A phenylalanine in a loop is the lone aromatic residue of this site on a GCN5 family acetyltransferase from an unclassified Curtobacterium. Around it, strands and loops present aliphatic side chains, a proline and several charged groups.

Target sequence: MISAEPFDAPDAQRLRAAQRIEIDSTYGRDTEPGEKPTAESITAFFLARDAAGTPLGCGGLREIEDGIVEIKRMYVRSEARGIGVATAILRQLEESARELGSPAVVLETGTEQRRAIAFYEREGFTRIANFGPYRGAPLSVCYSKIL

Starting minibinder, 73 residues: SRKERIEKRIKYLKALLKYKIWELQAAIDDLKIAKGLGKAPPSFVAKNARDQKRLIAQIASLKKQIAEQEAKL

Predicted starting complex, target first:
Amino acid sequence: MISAEPFDAPDAQRLRAAQRIEIDSTYGRDTEPGEKPTAESITAFFLARDAAGTPLGCGGLREIEDGIVEIKRMYVRSEARGIGVATAILRQLEESARELGSPAVVLETGTEQRRAIAFYEREGFTRIANFGPYRGAPLSVCYSKIL
Amino acid sequence: SRKERIEKRIKYLKALLKYKIWELQAAIDDLKIAKGLGKAPPSFVAKNARDQKRLIAQIASLKKQIAEQEAKL
Repeated sequence: MISAEPFDAPDAQRLRAAQRIEIDSTYGRDTEPGEKPTAESITAFFLARDAAGTPLGCGGLREIEDGIVEIKRMYVRSEARGIGVATAILRQLEESARELGSPAVVLETGTEQRRAIAFYEREGFTRIANFGPYRGAPLSVCYSKIL
Repeated sequence: SRKERIEKRIKYLKALLKYKIWELQAAIDDLKIAKGLGKAPPSFVAKNARDQKRLIAQIASLKKQIAEQEAKL
């Protein structure tokens, strides 16, 4: 089950913290370029929960310029991977982007995030040049999907 | 209104144009990096060239479509 929830709700904070720990363990420290998303900068934020209400994953959108929307904080707990949770969150993010009038969504991910890259490519994302704060960031690759 | 529909179409096409330009830049950069690392076999170079040609044509088409819509205002 996917539902819109506040970016700063307790379960959202726990999922985002879990994501930060996993990413930081891969790179040794926080290497995220640019401004981190905030409750004010996030246009939409969603959680996936199982039937018991256990949070399984999350993802959000922020608008960055002129109708361009970026996916941020896409994360699924390791215990919940491989059962379609990421796809369900992504479908909700794409629908939310269409409601905003955007022709596409963009994202950045780490060059070593092989599972994420494979997932986005399967879901129809195409490599694009690094944009905005990701320009010249050697640990970043960027993708877009036309909706 | 008619004007509002045209303006929304122009905004949409301009966003698509930006995304296509970003795709082309990535294809150009990918080829340059692959050649610098000695990892650009002929099949990769050929596919990359086809992709760049397709993207250049798509960009030209989008620019024409934008100009056509702007002329209606």

All structures here are models, and all effects on binding are computed estimates that no experiment has tested. Each candidate is compared with the parent sequence, the best design up to that point. Residues numbered below 40 belong to the binder's first helix, and those above 60 belong to the target.

At the start, the binder's Tyr12, Ala15, Leu16 and Tyr19 gather around the target's Pro103, while Trp22 lies against Ile128 and Phe131. Lys18 forms a salt bridge with Glu65, and Asp30 with Arg127.

## Candidate 1: Y19K and A26G

With Y19K and A26G, predicted binding is reduced. Tyr19 originally rests on the target's Ile68, Pro103, Ala104 and Val106, and Ala26 on Arg127 and Ile128, but the variant cannot be placed with confidence. Lysine brings charge to a nonpolar patch and glycine tends to destabilize helices, so either could be responsible.

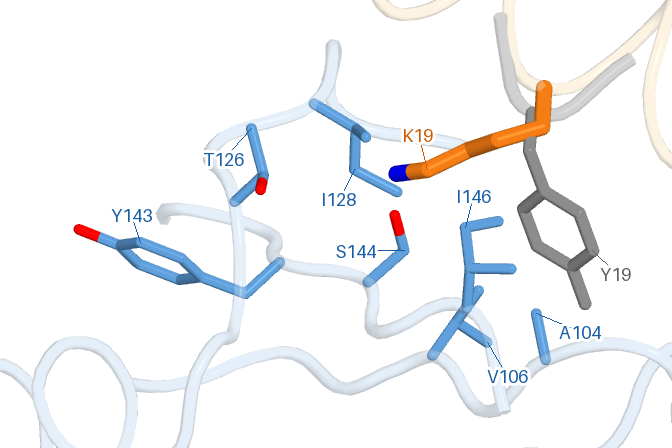
Y19K laid onto the parent's pose near Ala104, Val106 and Ile146, with the old side chain gray, the new one orange and target residues blue. Throughout, dashed lines are the polar contacts of just the one model drawn; the discussion ignores those that don't recur across predictions.

## Candidate 2: E4T and D30N

E4T and D30N leave predicted binding essentially unchanged. Position 4 makes no lasting contact with either side chain. Neutral Asn30 gives up the salt bridge and only grazes the target's Arg127, while Lys11 gains a salt bridge with Asp66, perhaps compensating. The parent sequence stays.

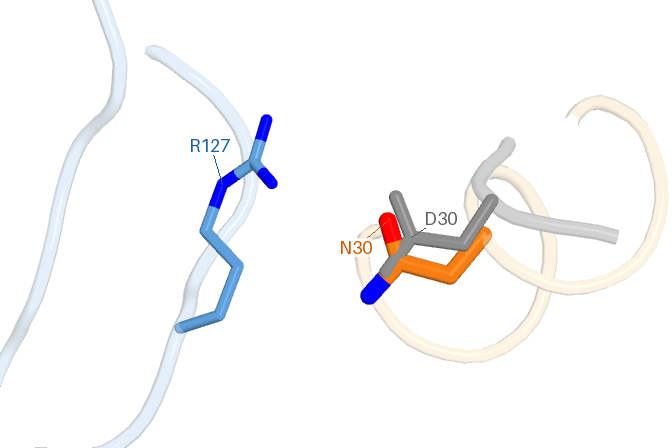
D30N beside the target's Arg127.

## Candidate 3: K35A and L37E

Carrying K35A and L37E, the binder is more likely to bind, by the model. Neither position holds the target before or after, and Ala26 loses its contact with Arg127, so the contacts do not explain the gain. This becomes the parent sequence.

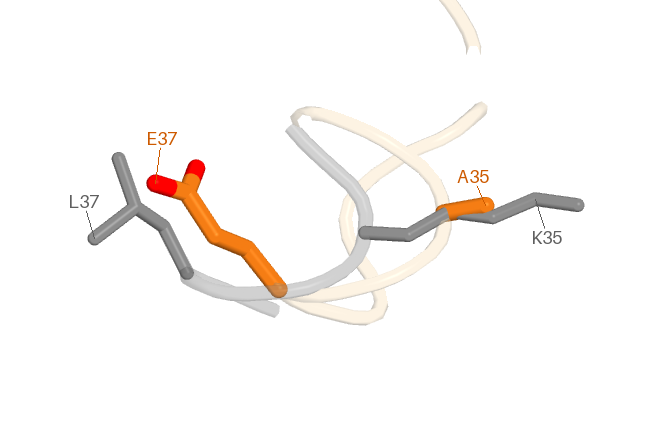
K35A and L37E, with no target residue close enough to draw.

## Candidate 4: L16M

L16M reduces predicted binding. Methionine touches the target's Pro103 and Ile146 just as leucine does, but nearby Tyr19 loses contact with Ser144. The branched, less flexible leucine may fit this surface better, and it is retained.

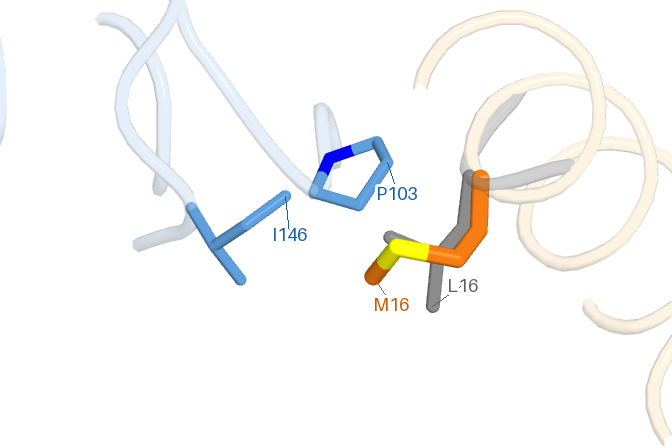
L16M against the target's Pro103 and Ile146.

## Candidate 5: A27L

Predicted binding is greatly improved by A27L. Alanine has no stable partner, whereas leucine reaches the target's Ala129, and the binder shifts its pose. Tyr12 now hydrogen-bonds to the backbone of Leu147, and Tyr19 to Ser144. Lys18 trades Glu65 for Asp66, and both it and Tyr19 leave Ile68. The benefit may come from this reseating more than from the added nonpolar contact. The candidate becomes the parent sequence.

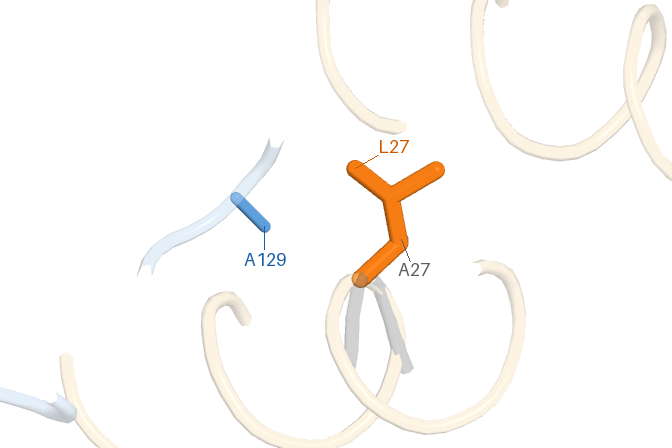
A27L near the target's Ala129, with the old binder laid onto the new pose.

## Candidate 6: A26L and D30Q

Together, A26L and D30Q improve predicted binding. Ala26 only brushes the target's loop from Ala129 to Phe131, while Leu26 settles against both those residues, plausibly burying more nonpolar surface. Gln30 lies on Ala129 as aspartate did, and Tyr19 regains Ile68 but loses Val106. Neither substitution is tested alone, and both enter the parent sequence.

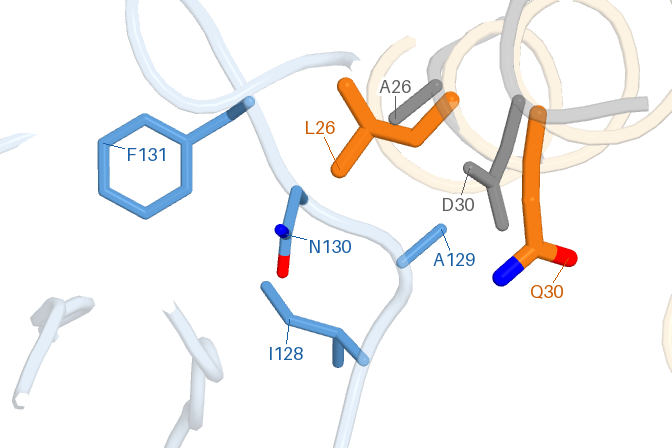
A26L and D30Q beside the target's loop from Ile128 to Phe131.

## Candidate 7: Y19F

With Y19F, predicted binding is about the same. Removing the hydroxyl ends the hydrogen bond to the target's Ser144, but the ring keeps Ile68, Ala104 and Ile146 and also rests on Val106 and Ser144. Trp22 leaves Ile64 and hydrogen-bonds to Glu65. The ring seems to matter more than the hydroxyl, though the parent sequence keeps tyrosine.

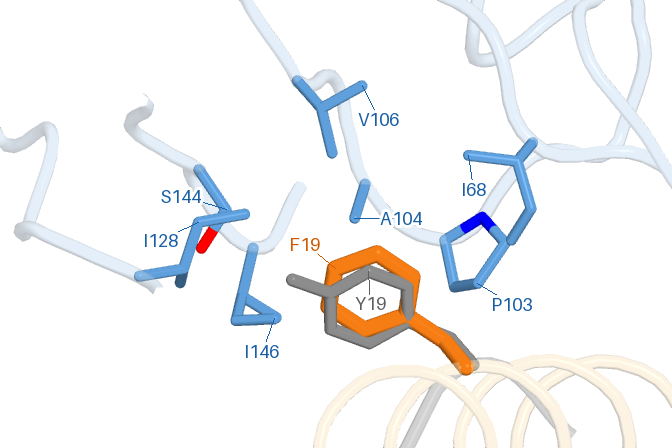
Y19F among the target's Ile68, Ala104, Val106, Ser144 and Ile146.

## Candidate 8: Y19M and E23Y

Y19M with E23Y is much less likely to bind, by the model. Met19 keeps the target's Ile68 and Ala104 but loses Ile146 and the bond to Ser144. Tyr23 takes over that bond, giving up glutamate's contact with Ile128. New hydrogen bonds from Lys18 and Trp22 do not rescue the design. Losing the ring at position 19 may be costly, but so may the added bulk at 23.

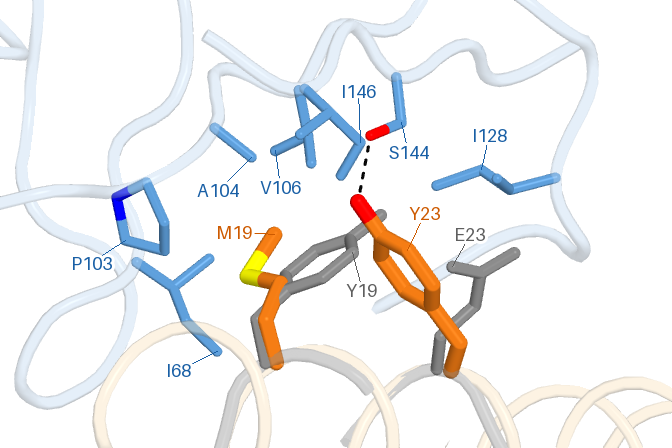
Y19M and E23Y near the target's Ile68, Ala104, Ile128 and Ser144.

## Candidate 9: W22R

W22R sharply reduces predicted binding. In the parent sequence, tryptophan spans the target's Ile64, Glu65, Ile68, Val106 and Phe131. With arginine, the model finds no reliable placement. Despite the acidic residue nearby, a flexible, charged side chain is probably a poor replacement for a broad ring on this largely hydrophobic surface.

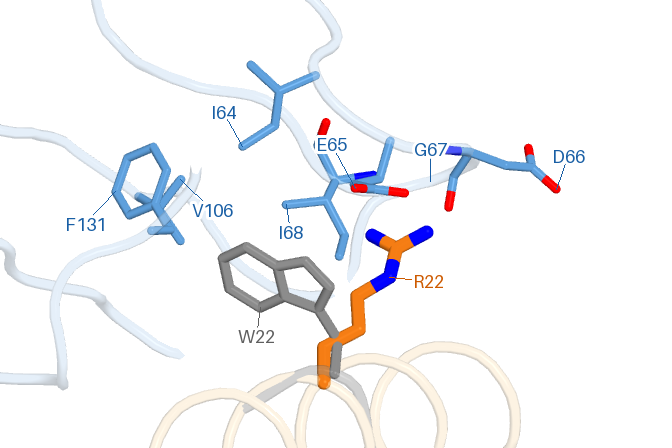
W22R laid onto the parent's pose among the target's Ile64, Glu65, Ile68, Val106 and Phe131.

## Candidate 10: A15V and E23Q

Predicted binding falls steeply with A15V and E23Q. Valine touches the target's Pro103 as alanine does, and Tyr19 now reaches it too. Gln23 only skims Ile128 and Ser144, where glutamate sat against Ile128. Valine is bulkier than alanine and less suited to a helix, but its effect cannot be separated from the looser contact at 23.

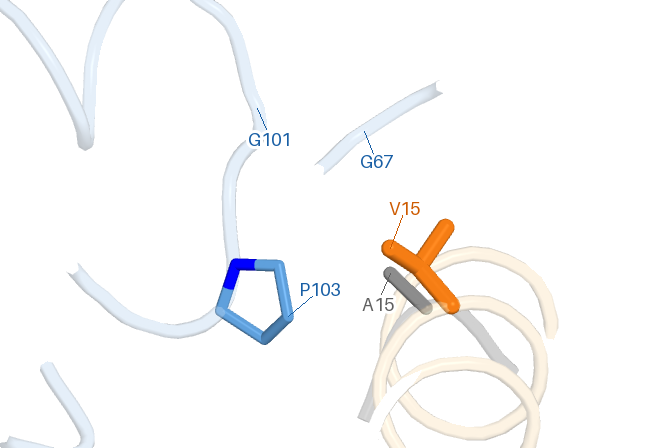
A15V near the target's Gly67, Gly101 and Pro103.

## Candidate 11: L27D

L27D makes little difference to predicted binding. Aspartate hardly reaches the target's Ala129, on which leucine rests. That contact appears dispensable in this parent sequence, perhaps because Leu26 now holds the same loop. Leu27 stays.

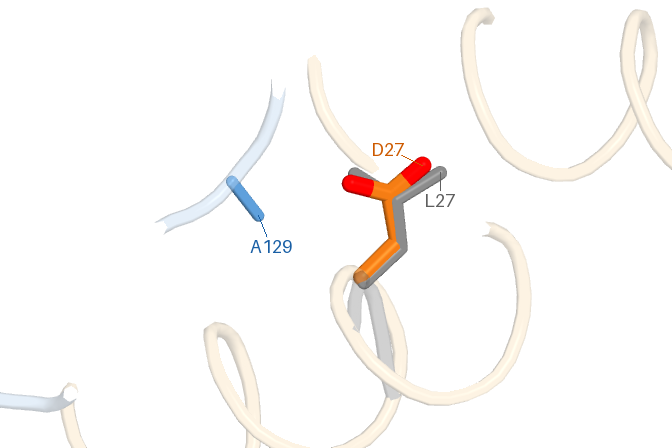
L27D beside the target's Ala129.

## Candidate 12: L26F and L27V

By the model, L26F and L27V make the binder far less likely to bind. Position 26 moves from the target's Ala129 and Phe131 to Arg127 and Ile128, and Val27 loses hold of Ala129. As the pose shifts, Lys11 replaces Lys18 at Asp66, and the hydrogen bonds of Tyr12 and Tyr19 disappear. Since position 27 tolerates aspartate, the bulky phenylalanine is the likelier cause, though valine may contribute.

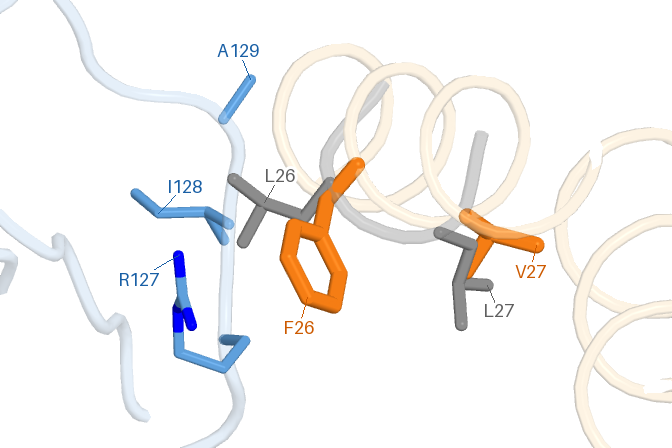
L26F and L27V near the target's Arg127, Ile128 and Ala129, with the old binder laid onto the new pose.

## Candidate 13: A15V and K18N

Combining A15V with K18N leaves predicted binding greatly reduced. Val15 still meets the target's Pro103, but short, neutral Asn18 loses the salt bridge to Asp66 and finds no other partner. That loss is a plausible cause, although valine again confounds the comparison.

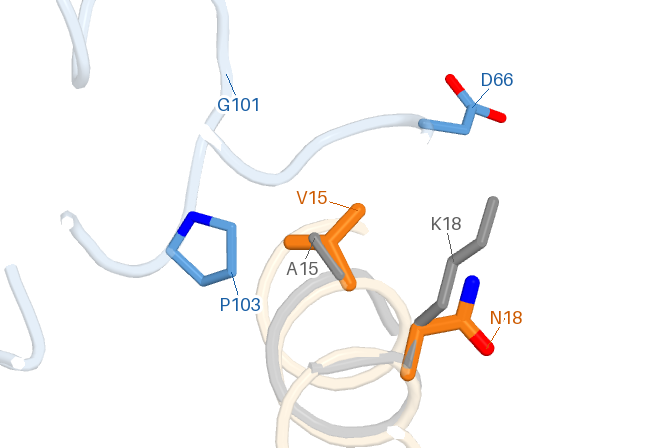
A15V and K18N near the target's Asp66, Gly101 and Pro103.

## Candidate 14: L27M

Predicted binding holds roughly steady with L27M. Methionine makes only glancing contact with the target's Ala129. As with aspartate, loosening leucine's contact seems to cost little, and the parent sequence stays.

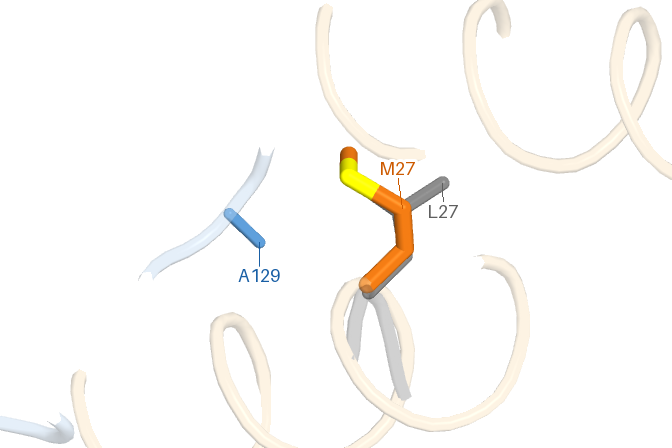
L27M beside the target's Ala129.

## Candidate 15: Y12R and W22M

Y12R and W22M bring a large reduction in predicted binding. Arg12 preserves tyrosine's contacts with the target's Pro103 and Leu147 backbone, and adds Ile146. Met22 keeps Phe131 but abandons Ile64, Glu65, Ile68 and Val106 for Ile128 and a backbone hydrogen bond with Ala129. The pose shifts, and Tyr19 loses Ile68 and Ser144. Losing tryptophan probably matters, as W22R suggests, but Y12R may share the blame.

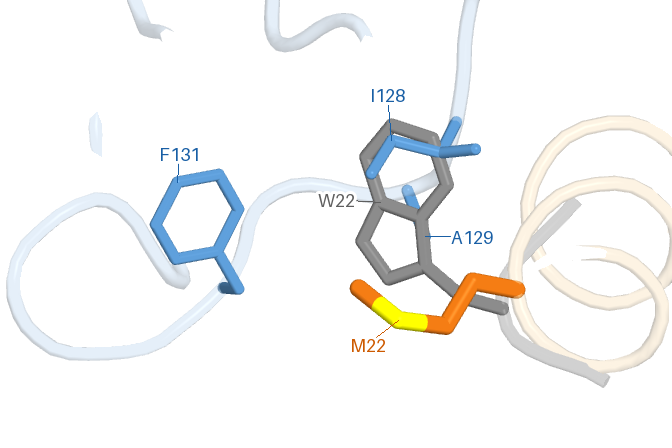
W22M near the target's Ile128, Ala129 and Phe131, with the old binder laid onto the new pose.

## Candidate 16: K18Q

With K18Q, the design is much less likely to bind, by the model. Glutamine lies against the target's Ile68 instead of pairing with Asp66. The binder shifts, Tyr12 and Tyr19 lose their hydrogen bonds, and Leu16 leaves Ile146. This single substitution suggests that lysine's charge and reach help keep the helix in register.

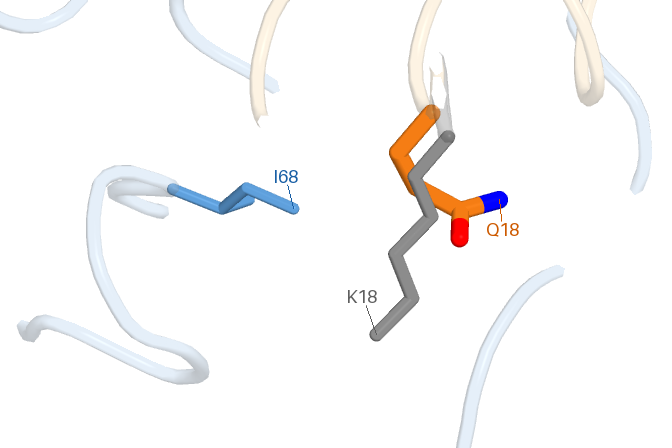
K18Q beside the target's Ile68, with the old binder laid onto the new pose.

## What the target wants

The best design is candidate 6, carrying A26L, A27L, D30Q, K35A and L37E. Its predicted binding is greatly improved over the start, and its interface is modeled with confidence.

Final sequence: SRKERIEKRIKYLKALLKYKIWELQLLIDQLKIAAGEGKAPPSFVAKNARDQKRLIAQIASLKKQIAEQEAKL

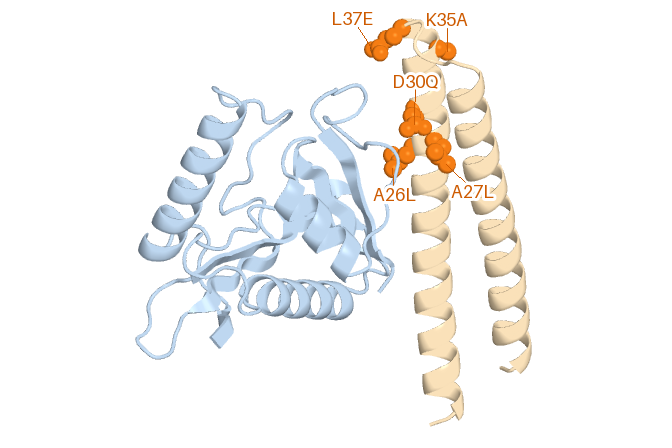
The final complex, with the target pale blue, the binder pale orange and side chains that differ from the start as orange spheres.

The predictions favor a helix with an aromatic center: Trp22 reaching from the target's Ile64 and Ile68 to Phe131, and tyrosine or phenylalanine at 19 over Ala104 and Ile146. They also favor positively charged Lys18 opposite Asp66, and leucine at 16 against Pro103 and Ile146.

Leu26 on Ala129 and Phe131, Ala15 on Pro103 and Glu23 on Ile128 look worth keeping, though the evidence comes from paired substitutions. Tyr12 at Pro103 and Leu147, Gln30 on Ala129, and Asp29 and Ile33 at Arg135 complete the interface. At position 27, leucine is favored over the original alanine, but aspartate and methionine do about as well in the final design.

The predictions argue against arginine at 22, neutral amides at 18 and methionine at 16. Less certainly, they disfavor losing the ring at 19, or placing valine at 15 or phenylalanine at 26.